Antibody Fv substitutions against ribonuclease VapC22

The target is ribonuclease VapC22 from Rhodobacterales, possibly a single domain of it: MSRYLLDTHAWAFLHLDRSRMPVATLQTLEQADEIFISPISAFEIAQKVRIGKWPEAAPLLTRFAELVGRDGTREATLTAEISLHAGVMDWPHRDPFDRILAATAEVLDLTLVTMDRAFATRSGLRTFW

Starting Fv, with each chain numbered sequentially and its residues prefixed H: or L: (target residues have no prefix): VH: QVQLQQSGPELVRPGVSVKISCKGSGYKFTDYAMHWVKQSHAESLEWIGVIIPQNGKTNYNQKFKDKATMTVDISSSTAYLELARLTSEDSAIYYCARFQSKDGDESYWGQGTLVTVSS VL: DIVMTQTPKFLLVSAGDKVTITCKASQSILDDLTWYQQKPGQSPKLLIYYDDKRATGVPDRFTGSGYGTDFTFTISTVQAEDLAVYFCQQEFSRTDTFGGGTKVEIK

Structure prediction before any mutation:
Amino acid sequence: MSRYLLDTHAWAFLHLDRSRMPVATLQTLEQADEIFISPISAFEIAQKVRIGKWPEAAPLLTRFAELVGRDGTREATLTAEISLHAGVMDWPHRDPFDRILAATAEVLDLTLVTMDRAFATRSGLRTFW
Amino acid sequence: QVQLQQSGPELVRPGVSVKISCKGSGYKFTDYAMHWVKQSHAESLEWIGVIIPQNGKTNYNQKFKDKATMTVDISSSTAYLELARLTSEDSAIYYCARFQSKDGDESYWGQGTLVTVSS
Amino acid sequence: DIVMTQTPKFLLVSAGDKVTITCKASQSILDDLTWYQQKPGQSPKLLIYYDDKRATGVPDRFTGSGYGTDFTFTISTVQAEDLAVYFCQQEFSRTDTFGGGTKVEIK
């Protein structure tokens, strides 16, 4: 059973510019049993658009609900248990968005789809790109 | 105090291989990726690749895929770069480095290892 | 691979001058652009990361700006100790690439 969590950039590229994703990654996602997006990715996109760090992602703000439902992508639940896990993980990587994504993948037993090499330093986290 | 200490200079003949070491100290070696960079002259930096010490996984710049082999020895906190079938084009300074993270400004580079391939 | 085109290759300036260096990426890297300084005989030193974030201990005369494909590095008032080669780097793609470097000399 193939169950994936998209990191923020992977989800954004899937909807804004698929040429930024490897063909093998796209093919794997087309065959996946479940694909998830975290609410924390919505927050990250909104924040980065607001502060001018990701202006081309602005269309995703107004279309989030539409795009989540369109390809069978499900919203992962962000629970207090996931948030607490993210806060206490023995992992020196400090970015709170990445810590919450890693914690979500670990608690829900998902493979994280990410191009960010930082996740590879988290022991036991499965990553794919 | 984080330190990356590289092995000393290498003077070698064409066609042989060399193995450069990079010992990390002052931090948990398995928590951070290790990068290798080639500097052929003062205005030329080329990324060779990255190795994840925890599991030995690598990602190479395709230019170096058939030239370079990155490995680690976790027990000695040491990364290695092996360069095969050396030619004069391989003469350079080779750095190991730990790059800054997304929310941190800590960047650490070894002192560099000069490899000279003489005819 | 994302090609980083860095200009100019060389600058000869006087102390107190403004230095401007540009890097252009062959495709968008968002804000994932790093600037290094390498003084003669030394390893590269981080100055700026994620486009405009100054590393700890780096003087405020060093600034970065830009987004997407066009990035600028500025030394507002160059000093004698700023003699170095400056490089941009992207880590956005799976293959990191560097700009070709800019040698700054102080006359």

Every structure and every statement about binding here comes from computational prediction rather than measurement.

1. After H:I52V, the predicted affinity for the target is lower. In the starting design, our first template, H:Ile52 in CDR-H2 rests against Ala120 on a target helix. Valine keeps the branching but is a carbon shorter, and the variant cannot be placed reliably on the target. Alanine offers very little side chain, so the binder probably has to supply the reach.

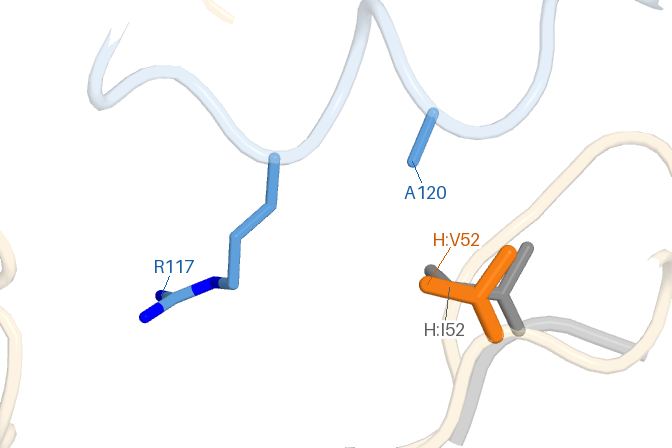
H:I52V near Arg117 and Ala120, with the old side chain in gray, the new one in orange and target residues in blue. These views use one predicted model apiece and draw its polar contacts as dashes; a bond that most other predictions lack is treated as absent in the text.

2. A variant with H:Y32G and L:D31N is built from the template, and it is predicted to be much the weaker binder. H:Tyr32 in CDR-H1 lies against Pro92, while L:Asp31 in CDR-L1 forms a salt bridge with Lys53. Glycine removes the aromatic ring, and asparagine keeps the shape of aspartate without its charge. No dependable pose emerges, and either loss could be responsible.

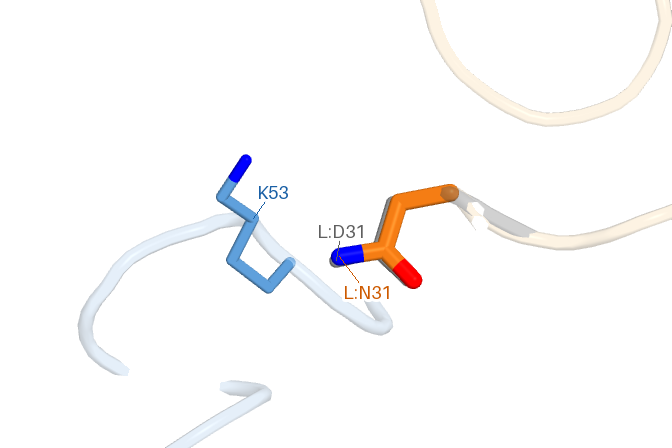
L:D31N near Lys53, with the variant laid onto the earlier design's pose.

3. The model suggests that L:Q27G leaves affinity lower. In the template, L:Gln27 in CDR-L1 hydrogen-bonds to Arg20. Glycine has no side chain to offer the arginine and tends to loosen a loop. Both effects may contribute, though the variant's position on the target is too uncertain to tell.

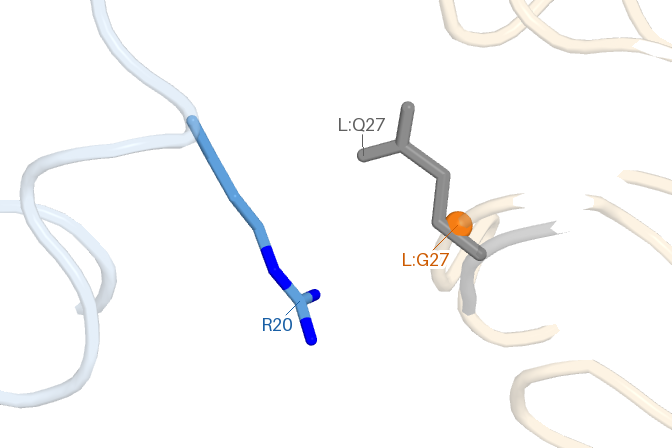
L:Q27G shown with Arg20.

4. L:D31Q is expected to weaken binding. Here the aspartate that pairs with Lys53 changes alone, to a longer, neutral amide, and again the complex is poorly defined. Glutamine could accept a hydrogen bond from lysine but cannot form a salt bridge, so a short acidic side chain seems the better match.

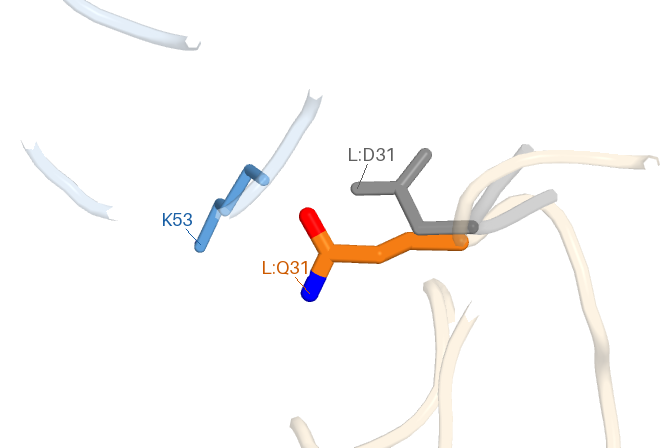
L:D31Q shown with Lys53.

5. Carrying L:L30I, the binder is greatly improved in predicted binding. Leucine and isoleucine at this CDR-L1 position both sit against Trp54, so the differences lie around them. L:Ser28 gains a hydrogen bond to Glu56, L:Asp31 gains a salt bridge with Lys48, and the backbone of L:Gly66 hydrogen-bonds to Lys53 as L:Tyr67 releases that lysine's backbone. H:Val50 leaves Arg117, and H:Lys102 no longer has the like charge of Lys48 close by. Branching nearer the backbone may seat the loop differently, letting the surrounding charges pair more favorably. This variant becomes the template.

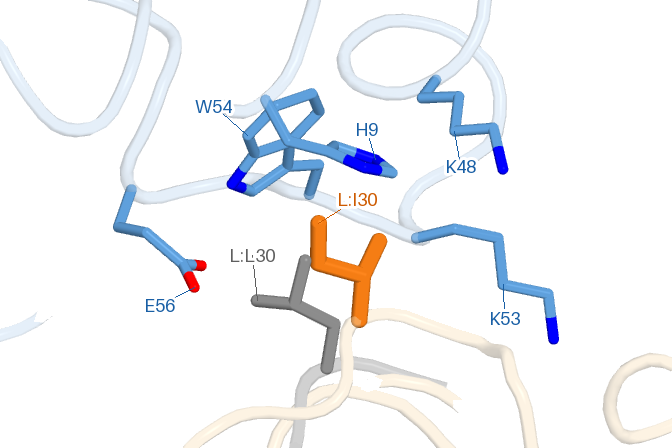
L:L30I among His9, Lys48, Lys53, Trp54 and Glu56.

6. For the L:F92L variant, computed affinity stays about level with the template. L:Phe92 in CDR-L3 contacts His9, Phe13 and Met115. Leucine keeps His9 and Met115 but loses Phe13, while H:Val50 regains Arg117. A sizeable hydrophobic side chain apparently serves here without being aromatic. The template retains phenylalanine.

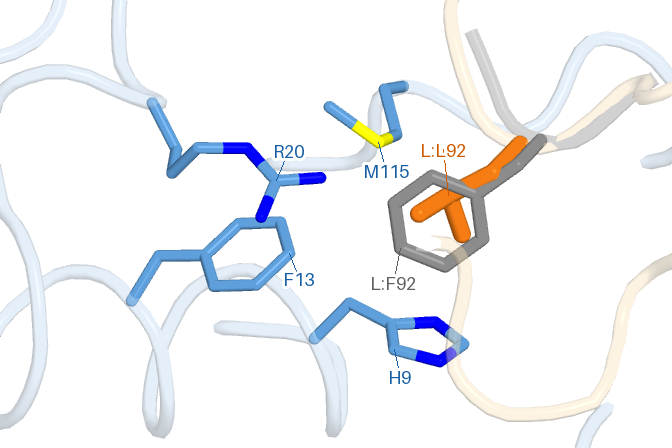
L:F92L with His9, Phe13, Arg20 and Met115.

7. After H:K102N and L:S28Q together, predicted affinity is far lower. In the template, H:Lys102 in CDR-H3 lies along Asp95 and forms a salt bridge with Asp98. L:Ser28 hydrogen-bonds to Glu56 and, through its backbone, to Arg20. Asparagine withdraws a positive charge from an acidic patch, and glutamine may be too long to replace the serine hydroxyl. The variant has no trustworthy pose, and the two effects cannot be separated.

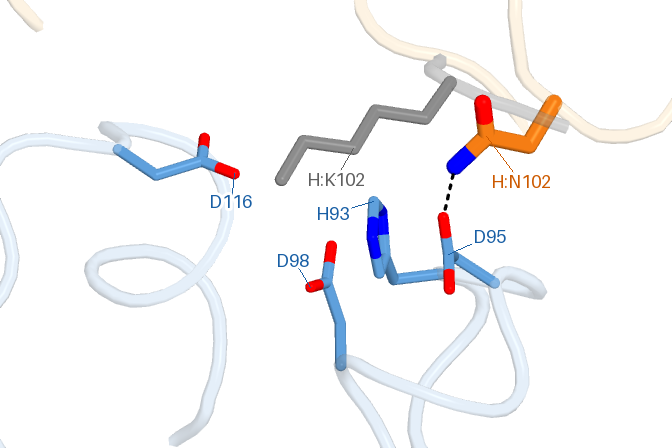
H:K102N with His93, Asp95, Asp98 and Asp116.

8. The variant with H:K57N and H:G104P, built from the template, is modelled as the stronger binder. Position 57 in CDR-H2 makes no consistent target contact as either lysine or asparagine. H:Gly104 in CDR-H3 only grazes Arg94, and proline has no lasting contact. Elsewhere, L:Glu91 loses its salt bridge with Arg117, so the contacts do not explain the gain. Proline might stiffen CDR-H3 in a useful shape, but neither substitution is tested alone. Both enter the template.

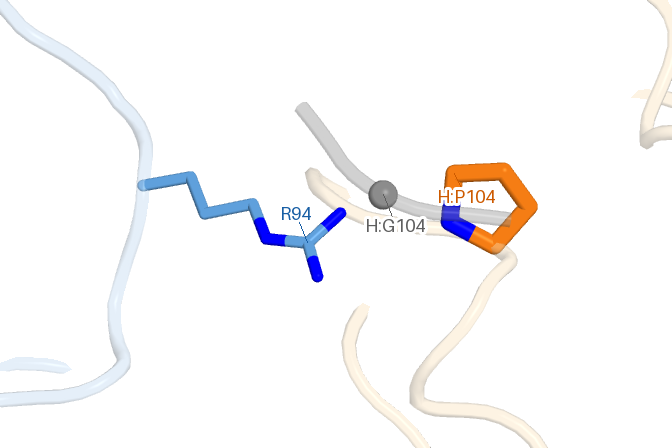
H:G104P shown with Arg94.

9. It would seem from the prediction that H:D103Y with L:D31E leaves affinity lower. H:Asp103 in CDR-H3 forms a salt bridge with Arg94; tyrosine still lies against the arginine but cannot pair with its charge. L:Glu31 reproduces the aspartate's contacts with Lys48 and Lys53, including the salt bridge to Lys48. A new salt bridge from H:Lys102 to Asp95 and a hydrogen bond from L:Tyr50 to Lys48 do not compensate. The lost pairing with Arg94 is a plausible cause, although the longer glutamate may have its own cost.

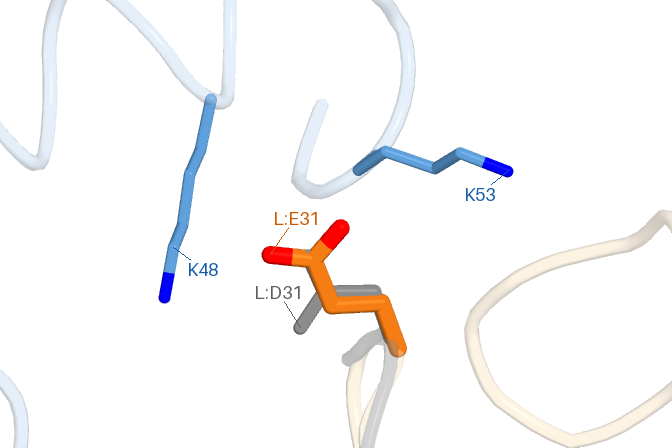
L:D31E with Lys48 and Lys53.

10. L:T95Q is expected to leave binding much as it is. Threonine and glutamine at this CDR-L3 position both make only glancing contact with Arg117. H:His35 comes against that arginine, while the backbone of L:Ser93 loses its hydrogen bond to it. The exchange appears roughly even, and the template keeps threonine.

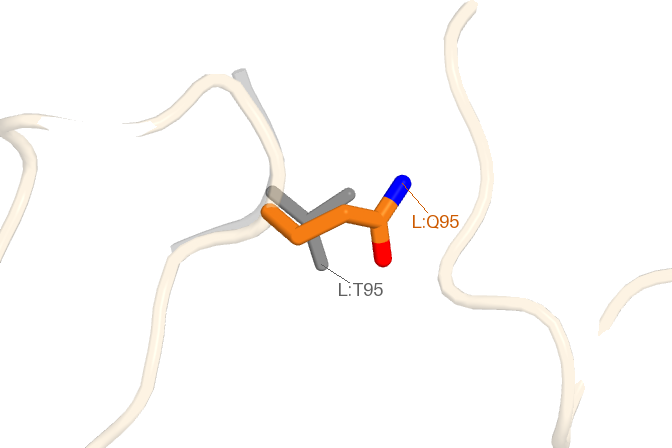
L:T95Q, with no target residue close enough to be drawn.

11. Carrying H:D103P, the binder is severely impaired in modelled binding and has no well-defined place on the target. Like tyrosine in trial 9, proline removes the carboxylate that pairs with Arg94. It also removes a backbone NH and puts a second proline directly before H:Pro104, which may force CDR-H3 out of shape.

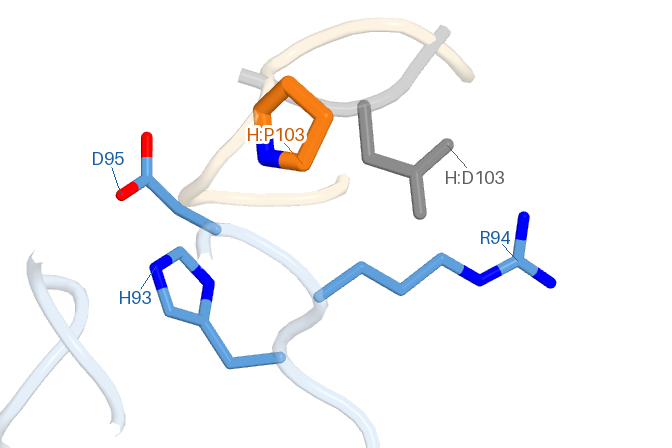
H:D103P near His93, Arg94 and Asp95, with the variant laid onto the earlier design's pose.

12. For the H:A33L variant, predicted affinity rises relative to the template. H:Ala33 in CDR-H1 scarcely reaches Thr121, whereas leucine fits against both Thr121 and Arg117. Framework residue H:Trp47 also meets Arg117, though the backbone hydrogen bond from L:Ser93 is lost. The larger side chain probably fills spare room beside this helix, where the arginine's aliphatic stem and the threonine's methyl group offer nonpolar surface. H:Leu33 joins the template.

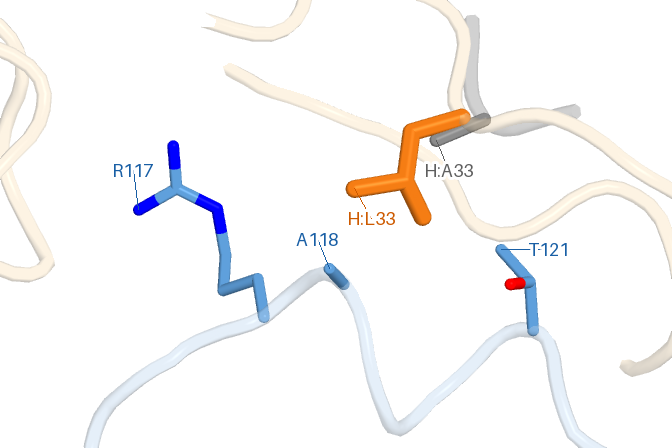
H:A33L with Arg117, Ala118 and Thr121.

13. After H:Q54N, computed affinity is essentially the same. H:Gln54 in CDR-H2 leans on Ser123, while the shorter asparagine only brushes Ala120 and Thr121. H:Gln100 also loses its contact with His93. Neither lost contact seems to contribute much, and the template is unchanged.

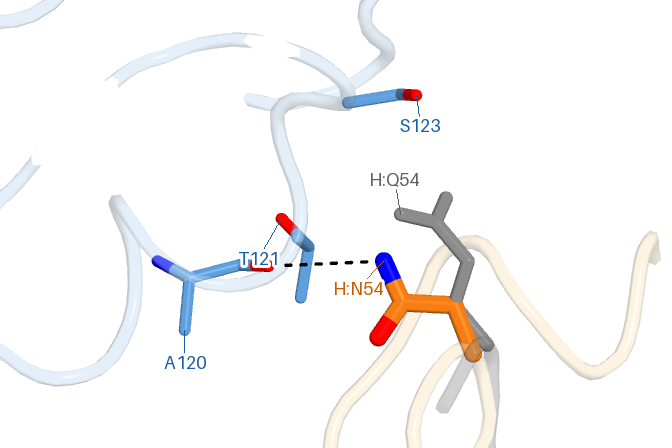
H:Q54N with Ala120, Thr121 and Ser123.

14. Built from the template, the L:T95S variant is predicted to bind neither more strongly nor more weakly. Serine, like threonine, stays at the fringe of Arg117, and no other contact changes. With glutamine also tolerated, the size of this polar side chain appears to matter little. Threonine stays.

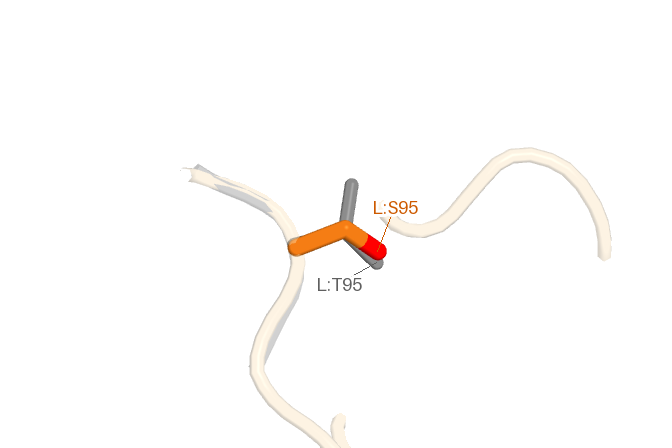
L:T95S, which has no target residue near enough to show.

15. The calculation suggests that H:Q100E leaves affinity about where it was. H:Gln100 in CDR-H3 rests on His93; glutamate, similar in shape but charged, makes only slight contact. H:Asp105 also loses its salt bridge with Arg94. That may be affordable because H:Asp103 still pairs with the arginine. The substitution is not adopted.

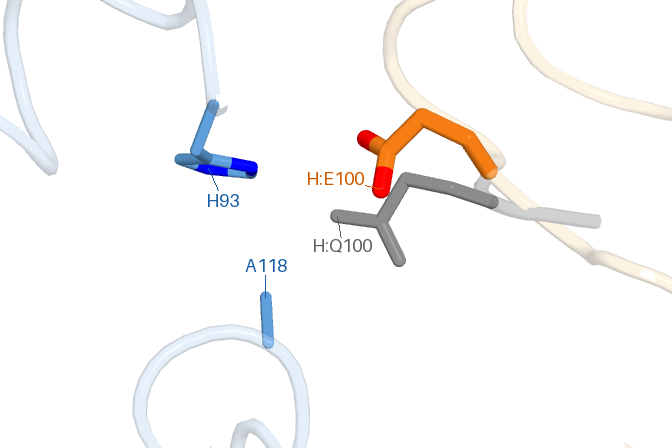
H:Q100E with His93 and Ala118.

16. H:L33I combined with L:I30S is expected to weaken binding sharply. H:Ile33 keeps the leucine's contacts with Arg117 and Thr121, but L:Ser30 loses Trp54 and only skims His9. The contacts of H:Trp47 with Arg117 and H:Gln100 with His93 disappear, as does the hydrogen bond from L:Ser28 to Glu56. Putting a small polar residue beside the tryptophan is the likelier cause, but the altered branching at H:33 may contribute too.

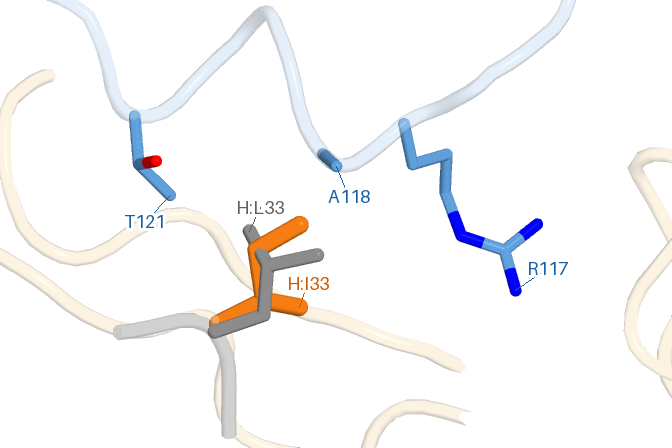
H:L33I with Arg117, Ala118 and Thr121.

The best design overall is the template from trial 12, carrying H:A33L, H:K57N, H:G104P and L:L30I. Its interface is modelled with confidence, and it is predicted to bind far better than the starting Fv.

Final sequence: VH: QVQLQQSGPELVRPGVSVKISCKGSGYKFTDYLMHWVKQSHAESLEWIGVIIPQNGNTNYNQKFKDKATMTVDISSSTAYLELARLTSEDSAIYYCARFQSKDPDESYWGQGTLVTVSS VL: DIVMTQTPKFLLVSAGDKVTITCKASQSIIDDLTWYQQKPGQSPKLLIYYDDKRATGVPDRFTGSGYGTDFTFTISTVQAEDLAVYFCQQEFSRTDTFGGGTKVEIK

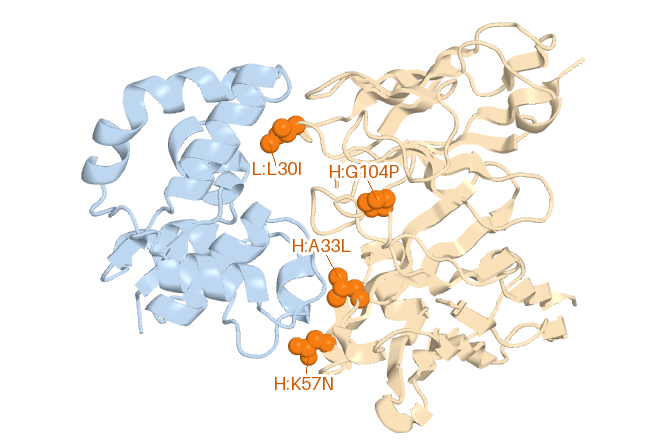
The final complex, with the target in pale blue, the binder in pale orange and the side chains that differ from the start as orange spheres.

For this target, the predictions favor well-fitted aliphatic side chains set among complementary charges. Isoleucine suits L:30 against Trp54, leucine suits H:33 against Arg117 and Thr121, and isoleucine is preferred to valine at H:52 against Ala120. L:92 accepts phenylalanine or leucine against His9 and Met115. H:Asn57 and H:Pro104 are favored as a pair, for reasons the contacts leave open.

In the final model, the target's basic residues are met by aspartates: L:Asp31 at Lys48, L:Asp51 and L:Asp52 at Lys53, H:Asp103 and H:Asp105 at Arg94, and L:Asp96 at Arg117. H:Lys102 answers Asp98 and Asp116, while L:Gln27 and L:Ser28 supply hydrogen bonds to Arg20 and Glu56. Of the acids, only L:Asp31 and H:Asp103 are tested by substitution, and every variant replacing either is predicted to bind less well.

The predictions argue against neutralizing those two acids, especially with proline at H:103, and against glycine at L:27. Removing the ring at H:32 or the charge at H:102, enlarging L:28 and making L:30 small and polar also look risky, though each is seen only alongside another substitution. The polar replacements tried at H:54, H:100 and L:95 are tolerated but bring no predicted gain.